The starting design is a 119-residue nanobody that has no settled place on its target, an HTH luxR-type domain-containing protein from Nocardioides. The structures and binding effects described here all come from computation rather than experiment, and they may be mistaken.

Target sequence: MLELTYAAACRLGALGRRERQVLRLIALGQSESSVAAHLGLSAETASSLCAEVFRALGLTPTAYLDRRLLAVLTLRQADQLVQSAKDLGNSSRSRPVGGRCDASG

Starting nanobody: EVQLQESGGGLVQAGGSLRLSCAASGRTSSIVTIGWFRQAPGKEREFVAEIMMKIGSTYYADSVKGRFTISRDNAKNTVYLQMNSLKPEDTAVYYCAASLAGDSDDDYWGQGTQVTVSS

Predicted starting complex, target first:
């Protein structure tokens, strides 16, 4: 589970601006219809965009981890990645994932 | 249909502060988010911060968390970026950008304001 949301957090940089907005609204508990209303989208576009966001992050909801919880955990994991990167003098704190998030280039 | 004008840039010493403004005009009721991006010489434009205008949610790039604060004044259709504890690596042209309601993926961009942080 933590590895799944860690991988999704690493992929956040690849999301477009609208996709990130969708993810944040879902994390706040908004339905697809509420996402449509907040972003001024048709229901069809909102539904498609919500599905595309989770596909792009590699996230599949389960009985215990719905879209909202996956979005919350992914965004929280992204914040944790920021904090870990600030610890320059302690190599043991950077080892858990081998730096895959920084391997975009 | 939407025009954005940045202001508040300038030259400042490391450790100093600046406040940028992004004033929106035109079809401002259609704006759902306003964000800040920056581009340093020879680098790609990078995300800095964003605010969702209806609910007030804010998001920050890792490099500016704890130092920068984005806020809004909906009565003035203006978004502010308070930049504290500035570092030479914050030197860039800062742009504001708006996302509008609708199925279009169009963004509207300001012309940019230069921020230079000297050591």
């Amino acid at each position: 589970m933590l590895e799944l949301t860690y991988a999704a957090a690493c992929r956040l940089g690849a999301l477009g601006r609208r996709e990130r907005q969708v993810l944040r609204l879902i994390a706040l508990g908004q339905s697809e219809s509420s996402v449509a209303a907040h972003l001024g989208l048709s229901a069809e576009t909102a539904s498609s965009l919500c599905a595309e966001v989770f596909r792009a992050l590699g996230l599949t909801p389960t009985a215990y981890l719905d879209r909202r919880l996956l979005a919350v955990l992914t965004l929280r994991q992204a914040d944790q990645l920021v904090q870990s990167a600030k610890d320059l003098g302690n190599s043991s704190r950077s080892r858990p994932v081998g730096g895959r998030c920084d391997a975009s280039g | 249909e939407v025009q954005l004008q940045e202001s508040g840039g300038g030259l400042v010493q490391a450790g100093g502060s600046l406040r940028l403004s992004c004033a929106a005009s035109g079809r401002t009721s259609s704006i759902v988010t306003i964000g800040w991006f920056r581009q340093a010489p020879g680098k790609e434009r990078e995300f800095v911060a964003e605010i969702m205008m209806k609910i007030g949610s804010t998001y920050y790039a890792d490099s500016v968390k704890g130092r920068f604060t984005i806020s809004r004044d909906n009565a003035k259709n203006t978004v502010y970026l308070q930049m504290n504890s500035l570092k030479p690596e914050d030197t860039a042209v800062y742009y504001c950008a708006a996302s509008l309601a609708g199925d279009s993926d169009d963004d509207y961009w300001g012309q940019g304001t230069q921020v230079t942080v000297s050591s």

Residues are numbered sequentially along each chain, not by an antibody scheme. Each step makes its changes to the incumbent, the best design so far, and is compared with it.

## Step 1: positions 101 and 107

The first changes are A to S at position 101 and D to G at position 107, both in the binder's CDR3. Predicted affinity stays about level. The loop gains a hydroxyl and trades a negative charge for flexibility, but the binder still has no definite pose, so there are no dependable contacts to compare. The start remains the incumbent.

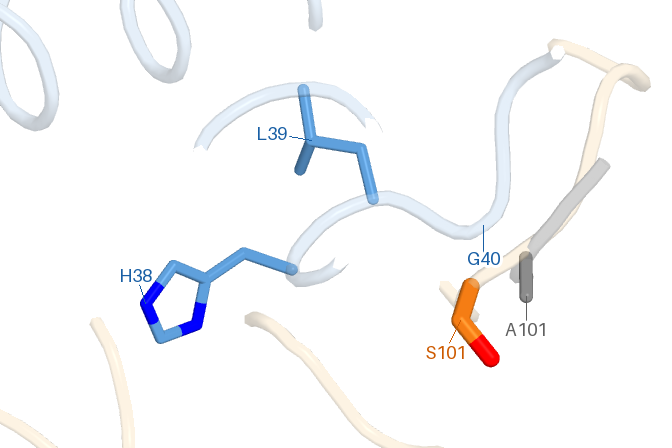
A to S at position 101 near target H38, L39 and G40, with the old side chain in gray, the new one in orange and target residues in blue. These views use one predicted model apiece and draw its polar contacts as dashes; the text follows the consensus of the predictions, so the two can differ.

## Step 2: position 50

In CDR2, E to R at position 50 is predicted to weaken binding. This reverses a charge, which might be unwelcome to a target so rich in arginine, but neither version docks reliably enough to support the idea. E50 stays.

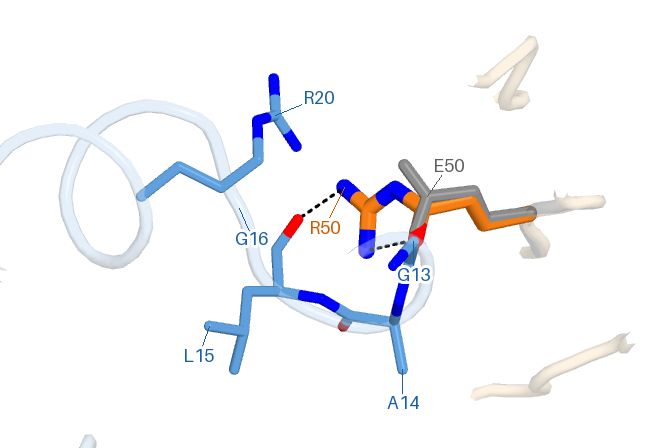
E to R at position 50, with the old binder laid onto the new pose beside target G13, A14, L15, G16 and R20.

## Step 3: positions 34 and 104

With I to L at position 34 in CDR1 and S to D at position 104 in CDR3, the design scores about even with the incumbent. One change reshapes a hydrophobic side chain and the other adds an acid. The binder's placement remains uncertain, and neither is kept.

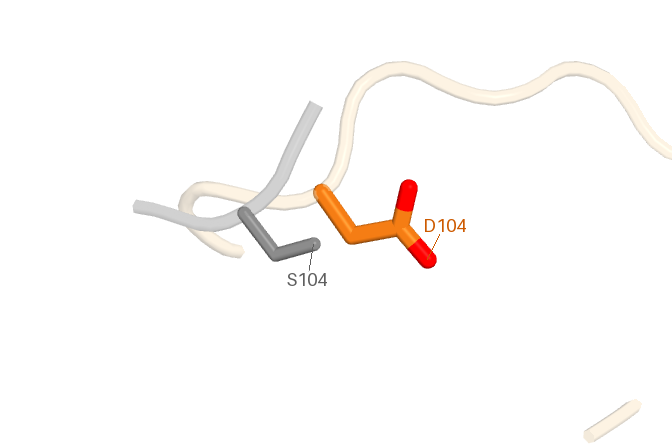
S to D at position 104, with no target residue close enough to be drawn.

## Step 4: position 98

Changing A to D at position 98 is predicted to diminish binding. A charged group near the base of CDR3 may be harder to accommodate than a methyl, though without a trustworthy pose this is conjecture. The binder keeps A98.

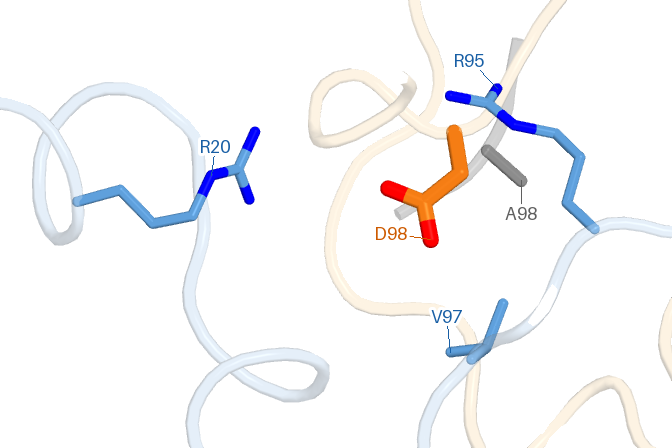
A to D at position 98, with the old binder laid onto the new pose near target R20, R95 and V97.

## Step 5: positions 29 and 101

Next come S to D at position 29 in CDR1 and A to Y at position 101 in CDR3. The variant scores below the incumbent. Neither the added acid nor the aromatic ring settles the binder on a site, and their effects cannot be separated. Both are dropped.

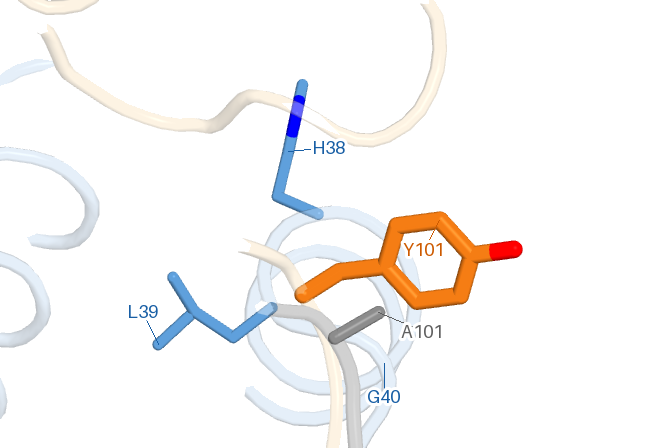
A to Y at position 101, with target H38, L39 and G40.

## Step 6: positions 52 and 59

CDR2 receives M to F at position 52 and Y to V at position 59, and the modelled interface improves dramatically. For the first time the binder takes a well-defined pose. Its F52 lies against target L25, H38 and L39, while its V59 rests on target R24 and L28.

A rigid phenyl ring plausibly suits this patch of leucines and histidine better than flexible methionine, and valine can cover leucine and the hydrocarbon stem of arginine. Because the changes arrive together, this step cannot divide the credit. Both enter the new incumbent.

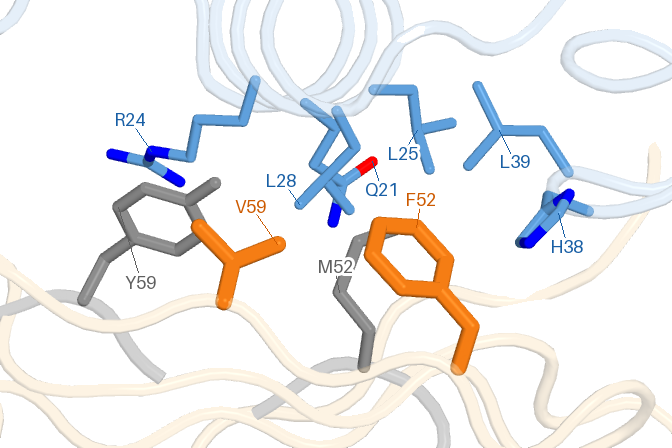
M to F at position 52 and Y to V at position 59, with target Q21, R24, L25, L28, H38 and L39.

## Step 7: positions 32 and 55

When V to K at position 32 in CDR1 is paired with I to F at position 55 in CDR2, predicted affinity decreases sharply. In the incumbent, the binder's V32 touches target L39, and its I55 meets target A37 and H38. The variant docks differently, with K32 against target G13, A14 and L15, and F55 against target A14 and A56.

A charge beside a leucine could upset the earlier fit, as could a bulky ring in place of isoleucine. Neither change is retained.

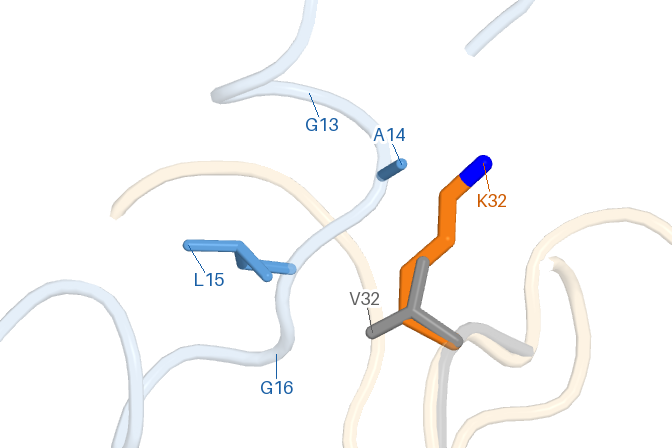
V to K at position 32, with the old binder laid onto the new pose near target G13, A14, L15 and G16.

## Step 8: position 52

F to W at position 52 is predicted to weaken binding severely. The binder's F52 sits among target L25, H38 and L39, whereas with tryptophan no reliable pose remains. Both residues are aromatic, so the likely difficulty is that the larger indole does not fit the space. F52 stays.

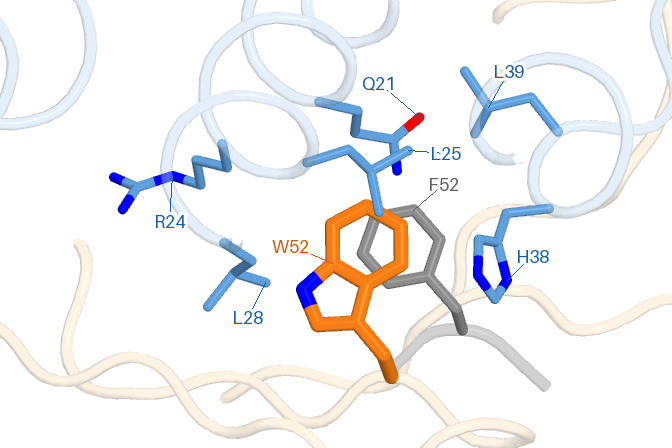
F to W at position 52, with target Q21, R24, L25, L28, H38 and L39.

## Step 9: position 57

After S to R at position 57 in CDR2, the design scores far below the incumbent. The binder's S57 hydrogen bonds to target H38, and with arginine the pose itself becomes uncertain. A short hydroxyl seems matched to the distance here, while a long, positive side chain may crowd the histidine. The change is discarded.

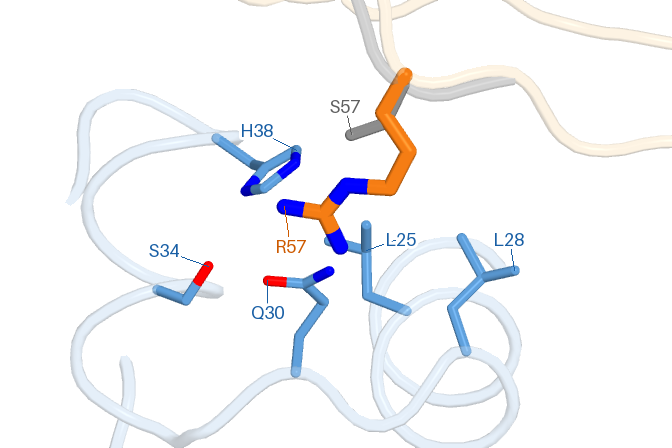
S to R at position 57, with the variant laid onto the earlier pose beside target L25, L28, Q30, S34 and H38.

## Step 10: position 50

The change E to N at position 50 is predicted to diminish binding greatly. The binder's E50 forms salt bridges with target R17 and R24, and both touches and hydrogen bonds to target Q21. With N50 the binder no longer docks in a definite way.

Asparagine can hydrogen bond, but it is shorter and neutral. Together with the arginine of step 2, this suggests that negative charge, and perhaps reach, matters here. E50 is kept.

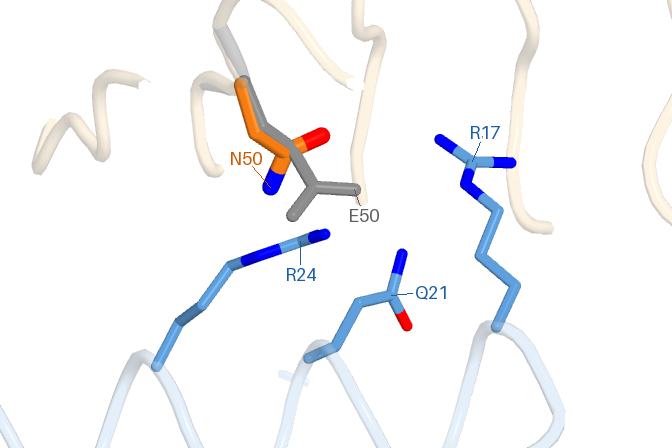
E to N at position 50, with the variant laid onto the earlier pose beside target R17, Q21 and R24.

## Step 11: position 55

I to L at position 55 is predicted to boost binding substantially. The binder's I55 contacts target A37 and H38, while L55 contacts only H38, so the local packing does not explain the gain.

Other differences appear in the binder's framework. E46 gains a hydrogen bond to target Q83 and S63 one to target D79, while D62 meets target R76 and is no longer close to the like charge of D79. Moving the side chain's branch one carbon outward may let the whole nanobody seat itself a little differently. L55 joins the incumbent.

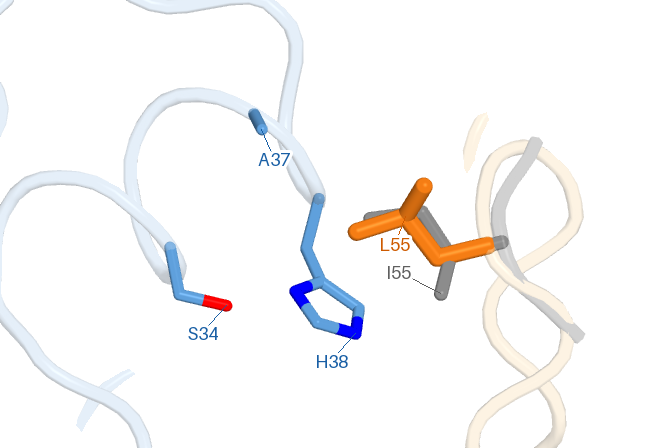
I to L at position 55, with target S34, A37 and H38.

## Step 12: positions 33 and 52

This step combines T to A at position 33 in CDR1 with F to P at position 52. The modelled interface deteriorates badly. In the incumbent, the binder's T33 hydrogen bonds to target Q21, and its F52 lies against target Q21, L25, H38 and L39. The variant shifts to another pose, where A33 only grazes target G16 and P52 finds no lasting partner.

Losing the hydroxyl, losing the ring or constraining the backbone with proline could each contribute. Both changes are rejected.

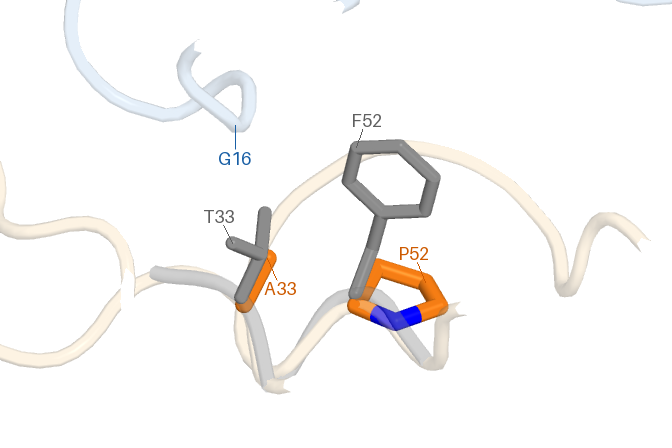
F to P at position 52 and T to A at position 33, with the old binder laid onto the new pose near target G16.

## Step 13: position 99

Predicted affinity decreases steeply with S to Y at position 99 in CDR3. The binder's S99 hydrogen bonds to target R17 and Q21, and the tyrosine variant has no dependable pose. Tyrosine also carries a hydroxyl, but at the far end of a ring, probably too far out to make the same bonds and too bulky for the gap. S99 remains.

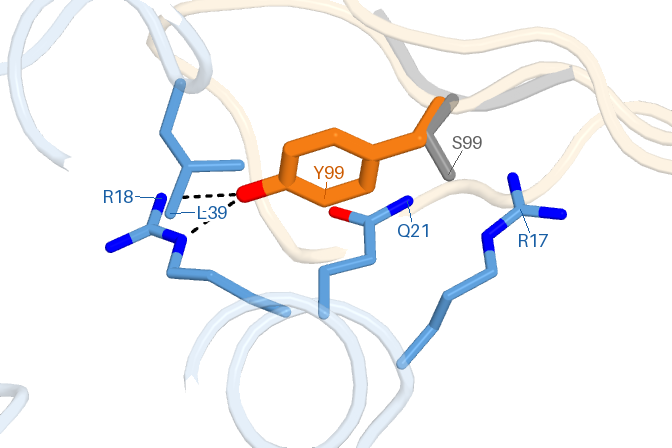
S to Y at position 99, with target R17, R18, Q21 and L39.

## Step 14: position 57

With S to K at position 57, the design scores far below the incumbent. Lysine still touches target H38 but loses serine's hydrogen bond to it. Farther away, the binder's S63 loses its hydrogen bond to target D79, and its D62 moves close to that acid again.

Arginine and lysine have both fared poorly here, which suggests a preference for a short, neutral side chain, although length and charge are not tested separately. The incumbent keeps S57.

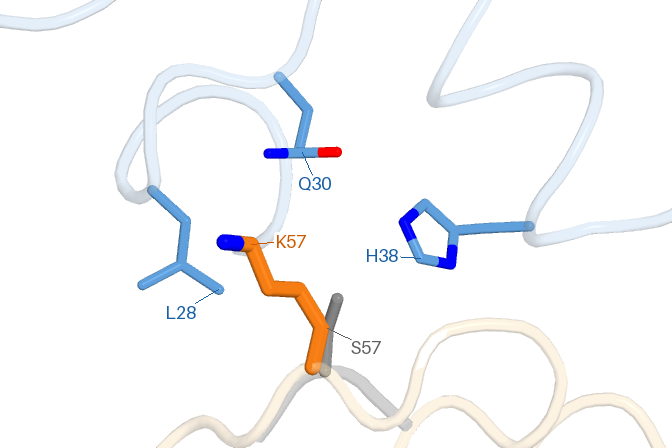
S to K at position 57, with target L28, Q30 and H38.

## Step 15: position 59

V to Y at position 59, which restores the starting residue, is predicted to strengthen binding. Like valine, the binder's tyrosine lies on target R24 and L28, and it also reaches target L75. Covering more hydrophobic surface is a plausible reason for the gain.

The framework contacts of E46, D62 and S63 gained in step 11 disappear, so they seem dispensable. The binder's D62 instead makes a backbone hydrogen bond with target D79, despite their like charges. The result also hints that F52, rather than V59, drove step 6, although F52 is never tried alone on the start. Y59 is carried forward.

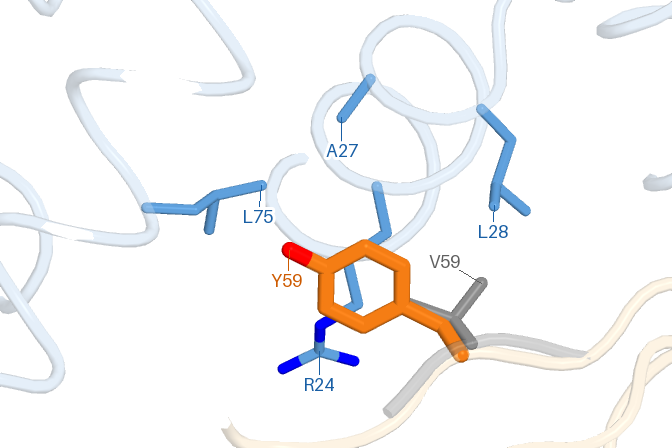
V to Y at position 59, with target R24, A27, L28 and L75.

## Step 16: position 59

On changing Y to W at position 59, the modelled interface deteriorates sharply. Tryptophan keeps the contacts with target R24, L28 and L75 and adds A27. The binder also gains hydrogen bonds from T33 to target R17 and between the backbones of G102 and target L39.

These added contacts do not account for the loss. The indole may fit awkwardly where valine is tolerated and tyrosine does best. Y59 stays.

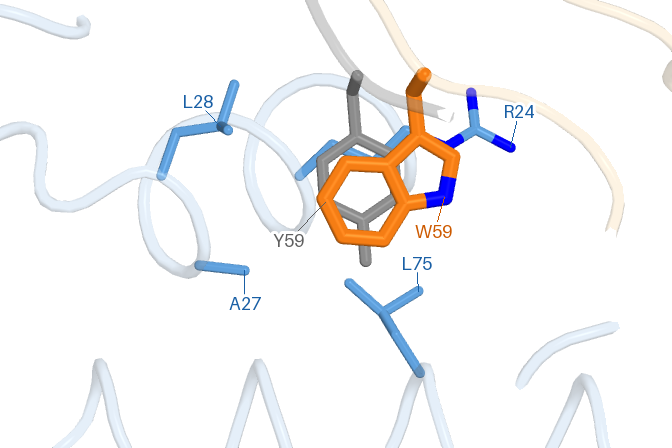
Y to W at position 59, with target R24, A27, L28 and L75.

## What the predictions favor

The best design overall comes from step 15. It has a well-defined modelled interface and scores far above the start, from which it differs only by M to F at position 52 and I to L at position 55.

Final nanobody: EVQLQESGGGLVQAGGSLRLSCAASGRTSSIVTIGWFRQAPGKEREFVAEIFMKLGSTYYADSVKGRFTISRDNAKNTVYLQMNSLKPEDTAVYYCAASLAGDSDDDYWGQGTQVTVSS

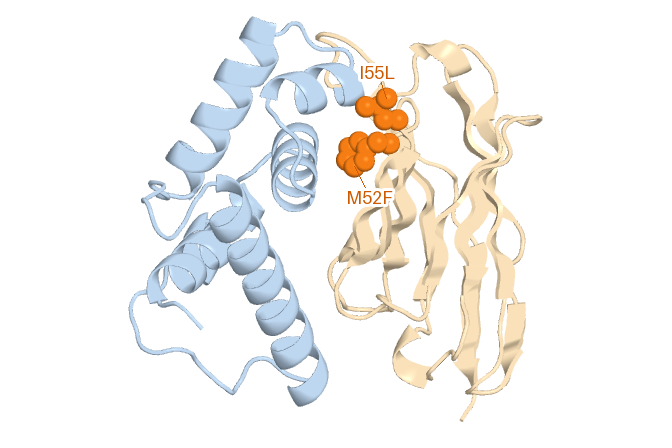
The whole final complex, with the target in pale blue, the binder in pale orange and the side chains that differ from the start as orange spheres.

The predictions favor a binder that covers the target's largely helical hydrophobic patch with side chains of the right size. Phenylalanine at binder position 52 fits among target Q21, L25, H38 and L39, leucine at 55 rests on H38, and tyrosine at 59 spans R24, L28 and L75.

Beside this patch, they favor glutamate at binder position 50, facing target R24 and Q21, and small hydroxyl side chains, with S57 bonding to target H38 and S99 to Q21. The binder's T33 on target Q21, V32 on L39 and D107 paired with R17 also take part, though none is tested alone. Untested contacts include the salt bridge from binder E46 to target K86 and the CDR3 backbone bonds to target R17 and R18.

The predictions argue against tryptophan at binder positions 52 and 59, long positive side chains at 57, a bulky ring at 99, and removing or reversing the charge at 50. On this target, a close fit in size and charge appears to matter more than extra contacts.